Scientist: The target is a MADF domain-containing protein from Aphidinae, possibly just one domain of it: MASKLVFSPSEDEILIQEVQANSILYDLADANYKNIIMKDSIWTEISLKIGKSVDDTKKRWKNIRDSYSKNKRKPGTGSAATKKKWNFAPHLGFLDRVEYE

The starting binder is a nanobody, numbered sequentially along its chain: EVQLVESGGGLVQPGGSLRLSCAASGVISDISIMGWFRQAPGKGREFVATHLLPYGYSRTNYADSVKGRFTISRDNAGNSVYLQMNSLRAEDTAVYYCLFIEFIMGGGPRLEVYWGQGTQVTVSS

This is the structural model for those sequences.
Amino acid sequence: MASKLVFSPSEDEILIQEVQANSILYDLADANYKNIIMKDSIWTEISLKIGKSVDDTKKRWKNIRDSYSKNKRKPGTGSAATKKKWNFAPHLGFLDRVEYE
Amino acid sequence: EVQLVESGGGLVQPGGSLRLSCAASGVISDISIMGWFRQAPGKGREFVATHLLPYGYSRTNYADSVKGRFTISRDNAGNSVYLQMNSLRAEDTAVYYCLFIEFIMGGGPRLEVYWGQGTQVTVSS
Repeated sequence: MASKLVFSPSEDEILIQEVQANSILYDLADANYKNIIMKDSIWTEISLKIGKSVDDTKKRWKNIRDSYSKNKRKPGTGSAATKKKWNFAPHLGFLDRVEYE
Repeated sequence: EVQLVESGGGLVQPGGSLRLSCAASGVISDISIMGWFRQAPGKGREFVATHLLPYGYSRTNYADSVKGRFTISRDNAGNSVYLQMNSLRAEDTAVYYCLFIEFIMGGGPRLEVYWGQGTQVTVSS
């Protein structure tokens, strides 16, 4: 039995809001996208606010982003169907406007 | 090595104001976080506010409990941080610790973390 990463709904909400506010973290077209130190400074500030390690914060974001990409692949014209089961979808529309990692 | 000098704590009545200051010396990087955590008696250290300074990405963050009442700022050089605390309440009573995190180039991203000695803020009639 291993310890697993646990984020509360409020911690997830803060994480999503902070990433949305900082295109450098996800938008490949951001002029500073390859600036590793600047990205790490922003990740560090987010992690301080949430009360999690930087590594856990990054890992949780990757999980959220990957889940969004999976859910997005299933819609089609006739598939205005039930996608309400995934809690984060209403908050992740900003990813649709960019080419992201 | 970075040194931190904190000031501005004290005793104030509810509804009053205080301004905390923290000055960093020995800083070698342009990218840093300065901020404040606080610790009330018998409690863990709690996030209050941060100011991230790289040029073009300057930003602030606040704990929900202080938003609208506290304002964090930095001087033009970015080596001093201030916390303006307005509308103070009894629950703001704590030791306030200055935080400085410096981001350093090397063989990969690396950071150094510094904490101040703490300054007491007491909100009491």

Where do they meet?

Colleague: On a mostly helical surface. The target offers hydrophobic I36, I37, M38, I42 and L48, polar N22, S41 and T44, and charged E18, D40, E45 and K49. All structures and changes in binding here come from computation, not measurement. Each round is compared with the baseline, the best design so far.

Scientist: The first round makes L99S and F103W in the binder's CDR3. L99 rests against target L48, and F103 against S41 and T44. What happens?

Colleague: The pair is predicted to be deleterious and is dropped. The variant cannot be placed reliably on the target. Serine may leave L48 poorly covered, or tryptophan may crowd the helix.

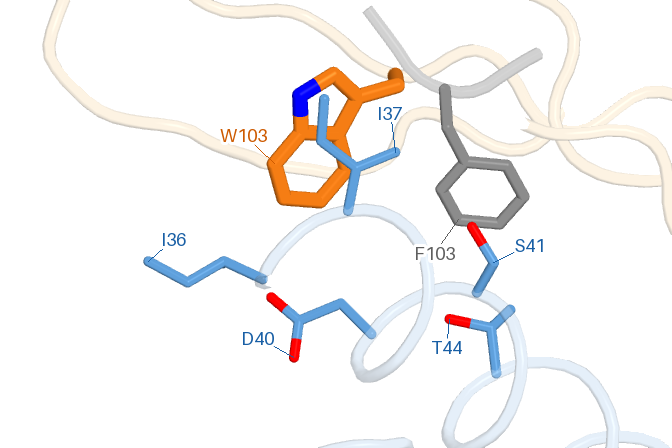
F103W beside target I37, S41 and T44, with the old side chain gray, the new one orange and target residues blue. The close-ups each come from a single predicted structure, whose polar contacts are dashed; the text goes by what most predictions agree on, which may be fewer bonds.

Scientist: What about Y57P in CDR2 with I101Q in CDR3? Y57 touches target M38, and I101 touches L48.

Colleague: That comes out behind in the prediction, again with no trustworthy pose, so the baseline stays. Proline removes an aromatic ring and constrains the backbone, while glutamine puts a polar group by a leucine. Either could be responsible.

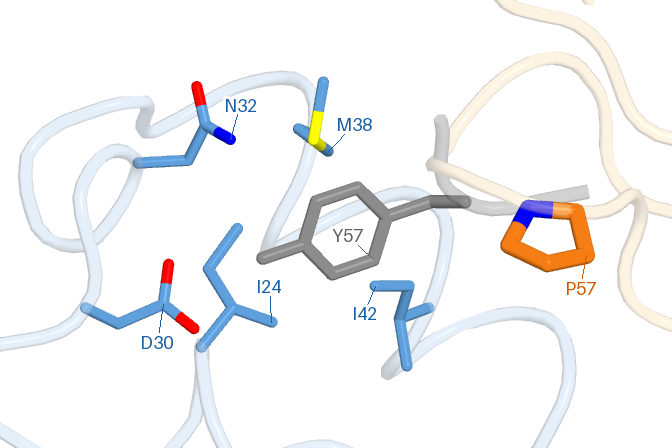
Y57P overlaid on the baseline pose, near target M38 and I42.

Scientist: And Y57F alone, at that same contact with target M38?

Colleague: It is predicted to be beneficial and becomes the baseline. F57 still lies against M38, so the contacts don't explain the gain. Perhaps this hydrophobic spot suits a ring without a hydroxyl.

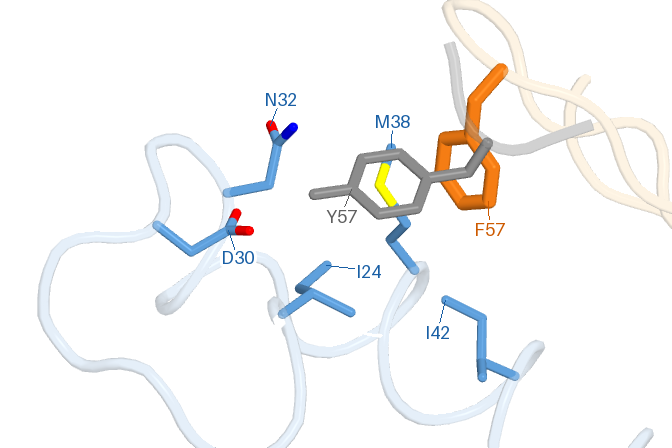
Y57F near target M38 and I42.

Scientist: Next is P109V in CDR3, where the proline has no consistent contact with the target.

Colleague: The predicted effect is neutral, and it isn't kept. Valine reaches target I36, I37 and D40, but added contact need not add predicted affinity.

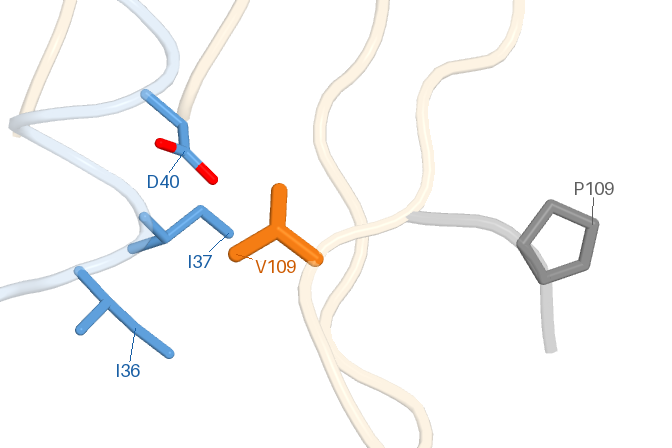
P109V beside target I36, I37 and D40, with the old binder overlaid on the new pose.

Scientist: Suppose P109V comes with P54V in CDR2, another proline lacking a regular partner.

Colleague: This design is predicted to bind more tightly, and both substitutions carry forward. Binder V54 meets target M38, and V109 meets I37. Since P109V alone is neutral, the gain probably comes from P54V or the combination, perhaps through better coverage of these hydrophobic neighbours.

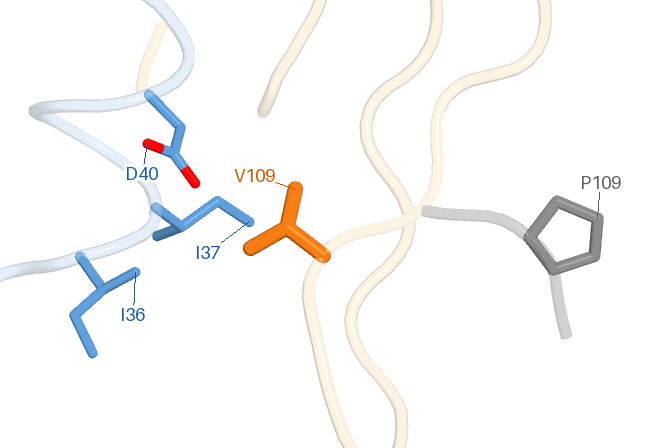
P109V near target I36, I37 and D40, with the old binder superposed on the new pose.

Scientist: Now take I33T in CDR1 with L52W, V54G and Y55F in CDR2. On the target, I33 touches T44, E45 and L48, L52 touches S41 and I42, V54 touches M38, and Y55 grazes I37.

Colleague: A large predicted loss, with no dependable pose, so none is kept. I33 and L52 lie against the middle of the helix, where added polarity or bulk could spoil the fit, though no single substitution can be blamed.

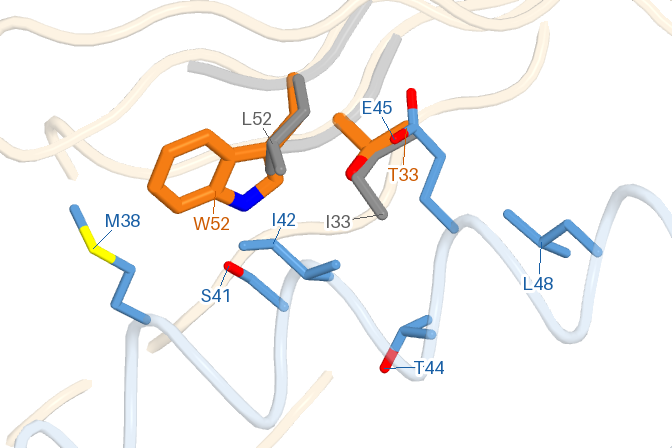
L52W and I33T overlaid on the baseline pose, along target S41, I42, T44, E45 and L48.

Scientist: How about Y55S, R59L, V109A and L111R? R59 in CDR2 forms salt bridges with target E18 and E45 and a hydrogen bond with N22. V109 touches I37, while Y55 brushes I37 and CDR3's L111 brushes T44.

Colleague: The predicted effect is negative, and the baseline holds. L59 lies against target I42 and E45 but cannot pair with charges. S55 loses contact and A109 only skims I37. Binder F57 moves from M38 to I42, and N61 loses a hydrogen bond to E18. R111 gains a salt bridge to D40, a hydrogen bond to T44 and contact with the target's own V54. These probably fail to offset the loss of R59's polar network.

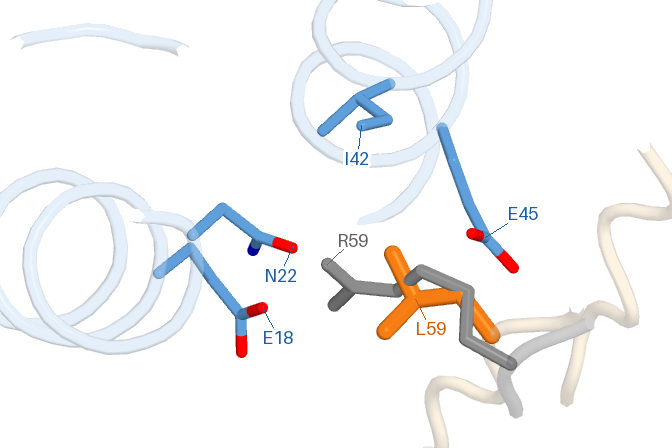
R59L among target E18, N22, I42 and E45.

Scientist: In CDR3, what do I101W and M105A do? I101 sits against target L48, and M105 against I37.

Colleague: They are predicted to weaken binding and are discarded. W101 contacts target S41 and T44 instead of L48, and both A105 and binder V109 lose I37. Uncovering that isoleucine may be the cost, though the tryptophan could contribute.

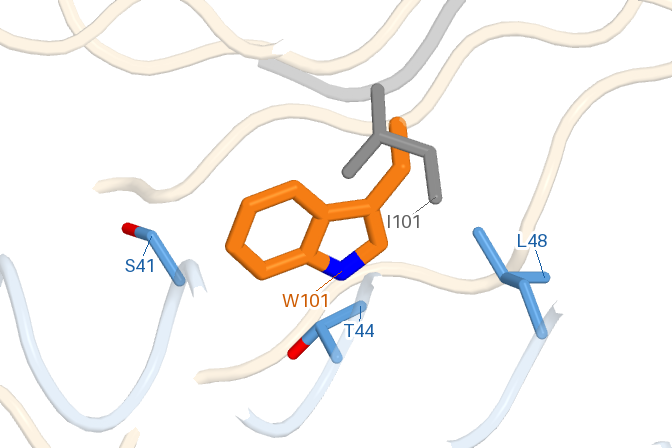
I101W near target S41, T44 and L48.

Scientist: And I101V by itself, trimming that side chain at target L48?

Colleague: The prediction is essentially unchanged, so I101 stays. Valine only grazes target T44 and L48, and binder R59 loses its packing against E45. Close contact from position 101 seems dispensable, perhaps because binder I33, F37 and L99 also cover L48.

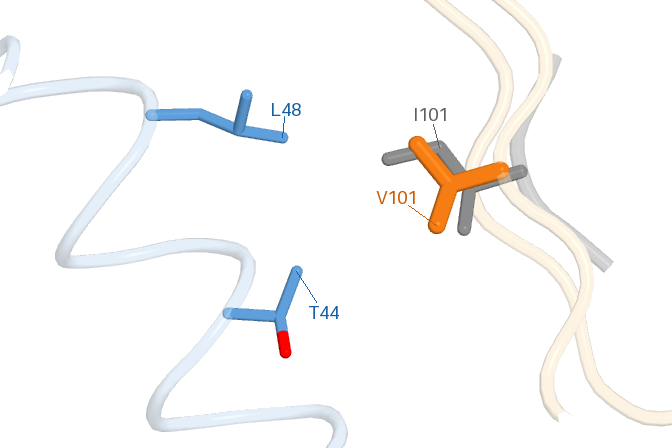
I101V beside target T44 and L48.

Scientist: Another round combines I31V in CDR1 with L52I, I101T and V109T. I31 and V109 touch target I37, L52 touches S41 and I42, and I101 touches L48.

Colleague: It comes out far behind in the prediction and is dropped. V31 and I52 keep their partners, with I52 adding E45, but T101 hardly reaches T44 and L48, and T109 lets go. The pose shifts: binder R59 loses its salt bridge to target E18 and F47 leaves L48, while V54 gains I37, R59 gains I42, and N61 hydrogen-bonds to E45. Modest changes in shape and polarity may together unseat the binder.

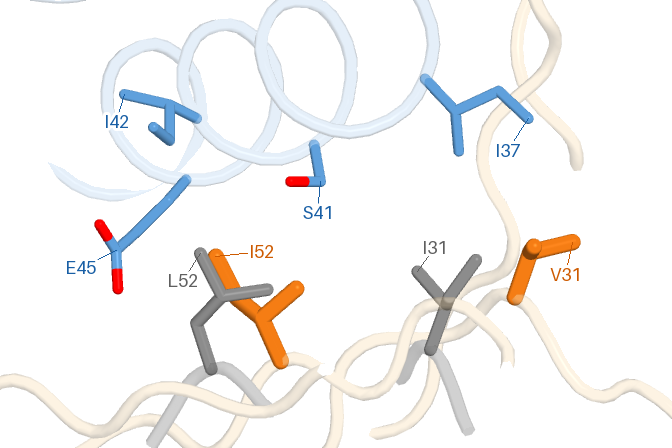
L52I and I31V near target I37, S41, I42 and E45.

Scientist: What of V54L and M105Y, enlarging the residues at target M38 and I37?

Colleague: A predicted loss, leaving the baseline in place. Both keep their partners, but binder T50 loses target E45, hydrogen bond included, and L52 loses I42. The extra bulk may nudge CDR2 away from the helix.

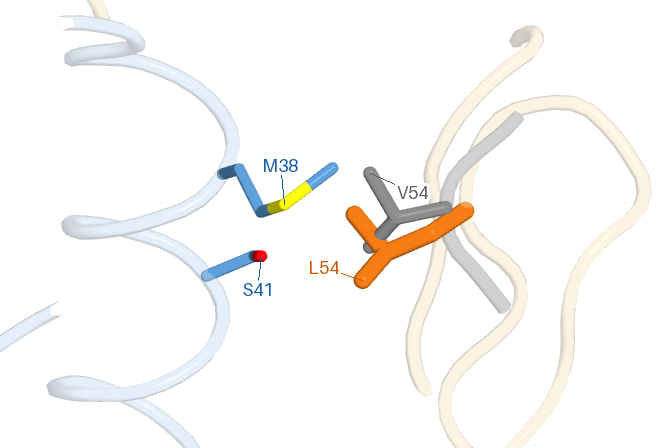
V54L beside target M38 and S41.

Scientist: Consider I31L, I33R, R59S and L99E. I31 touches target I37, I33 spans T44, E45 and L48, R59 engages E18, N22 and E45, and L99 touches L48.

Colleague: The set is predicted to be strongly deleterious and is rejected. No credible pose emerges. Charges next to target L48 and removal of R59's salt bridges are both plausible causes.

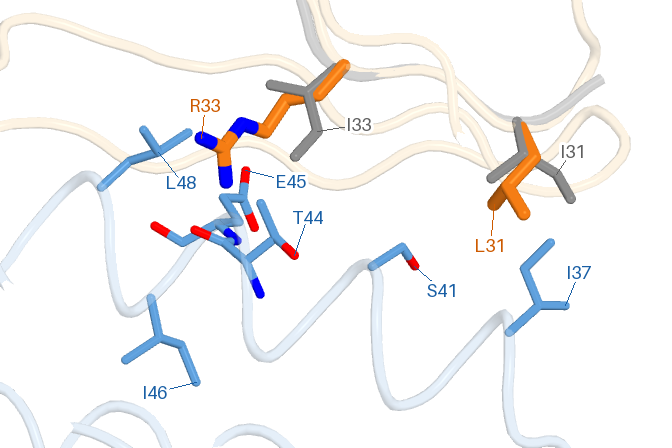
I33R and I31L overlaid on the baseline pose, near target I37, T44, E45 and L48.

Scientist: Then V54N, I101V, M105L and V109I? The old residues touch target M38, L48, I37 and I37, respectively.

Colleague: Together they are predicted to be neutral and aren't adopted. N54 trades M38 for a hydrogen bond to target S41, and V101 skims L48. L105 and I109 both hold I37, with I109 adding D40. Binder F57 gains I42 while F103 loses I37. Positions 105 and 109 seem to accept similar hydrophobic residues, and 54 may have a polar alternative.

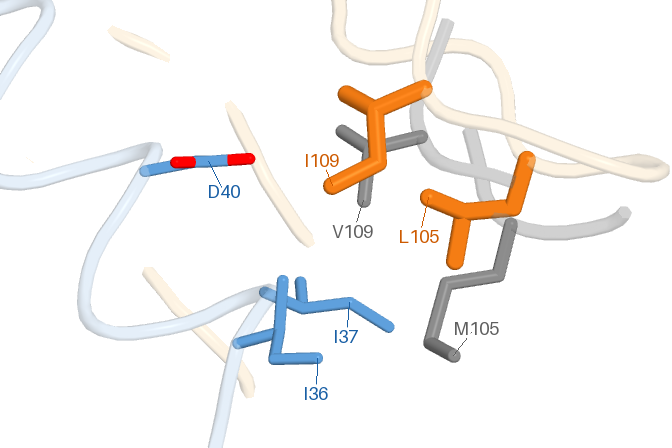
V109I and M105L beside target I36, I37 and D40.

Scientist: What does I31R do alone, replacing the CDR1 isoleucine against target I37?

Colleague: It is predicted to bind more weakly, so it isn't kept. Arginine still touches I37, binder M105 gains I36, and V109 gains I36 and D40. The contacts don't account for the loss.

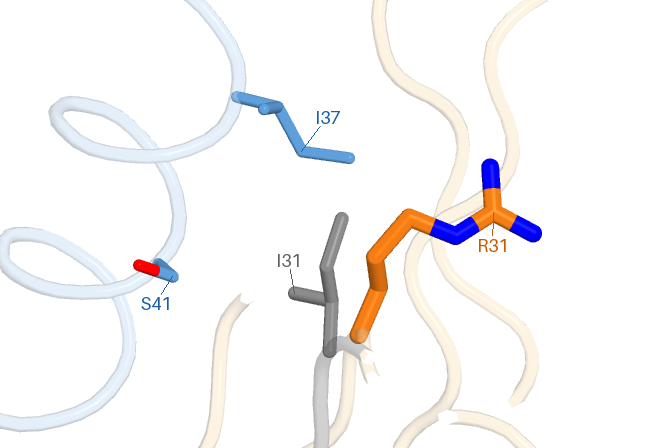
I31R near target I37 and S41.

Scientist: And I31R with Y55G, G106D and L111S? I31 touches target I37, Y55 and L111 graze I37 and T44, and G106 in CDR3 has no lasting contact.

Colleague: This comes out ahead in the prediction, and the whole set enters the baseline. R31 touches target I37, while G55, D106 and S111 make no stable contact. M105 and V109 gain the same partners as with I31R alone, so those don't explain it. The added substitutions evidently matter, perhaps through loop shape or charge balance, but their shares are unknown.

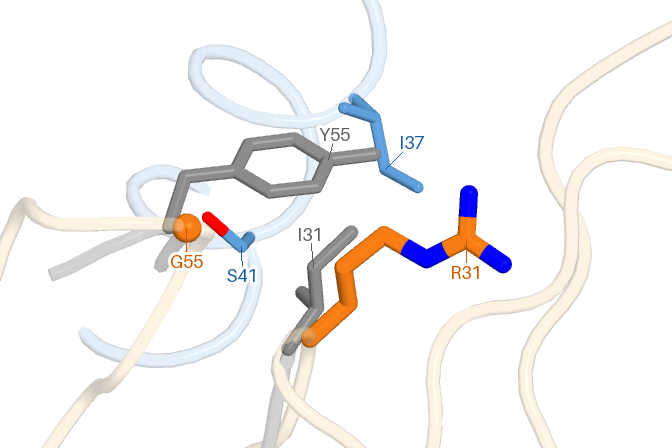
I31R and Y55G near target I37 and S41.

Scientist: What about I33D and F103E? I33 touches target T44, E45 and L48, and F103 touches I37, S41 and T44.

Colleague: The predicted effect is strongly negative, with no reliable pose, and both are dropped. Acids replace hydrophobic side chains near target D40 and E45, so repulsion and lost packing probably combine.

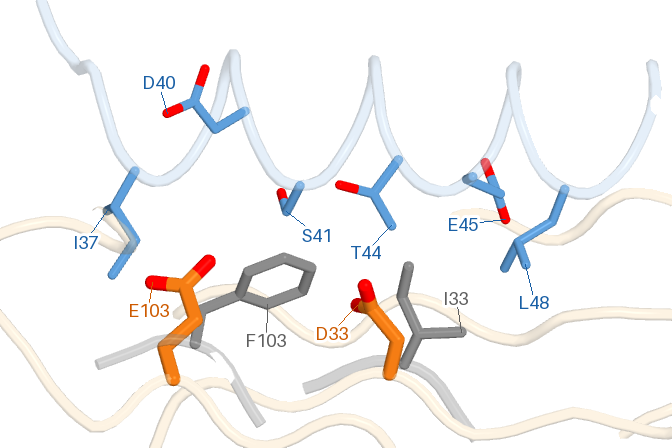
I33D and F103E overlaid on the baseline pose, along target I37, D40, S41, T44, E45 and L48.

Scientist: Which design is best overall?

Colleague: The one carrying I31R, P54V, Y55G, Y57F, G106D, P109V and L111S: EVQLVESGGGLVQPGGSLRLSCAASGVISDRSIMGWFRQAPGKGREFVATHLLVGGFSRTNYADSVKGRFTISRDNAGNSVYLQMNSLRAEDTAVYYCLFIEFIMDGGVRSEVYWGQGTQVTVSS

It is predicted to bind far more tightly than the start, with moderate confidence in the modelled interface.

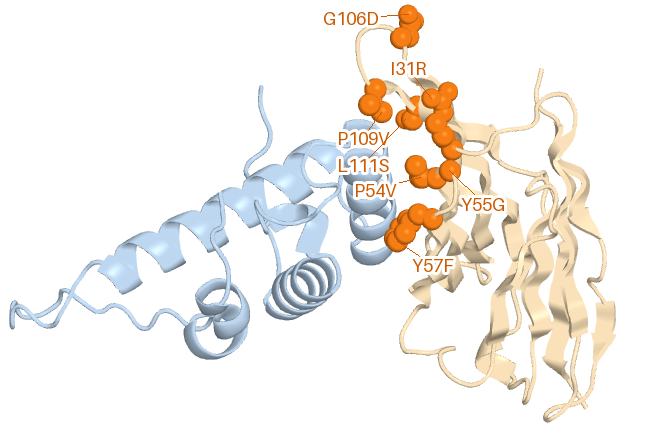
The final complex, with the target pale blue, the binder pale orange and side chains differing from the start as orange spheres.

Scientist: So what does this target want from a binder?

Colleague: The predictions favor hydrophobic coverage of the helix, with polar partners alongside. Binder I33, L99 and framework F37 and F47 surround target L48, where position 101 can be isoleucine or valine. L52 and F103 cover the stretch around S41. Phenylalanine at 57 and a compact residue at 54 suit target M38, and medium-sized hydrophobic residues at 105 and 109 suit I37. Binder R59 supplies a positive charge for target E18 and E45, supported by hydrogen bonds from T50 to E45 and from N61 to E18 and K49.

They disfavor polar or charged residues at 33 and 99, an acid at 103, removal of R59, and extra bulk at 52, 54, 101, 103 or 105, although those warnings all come from combined substitutions. Arginine at 31 is favored only together with the changes at 55, 106 and 111.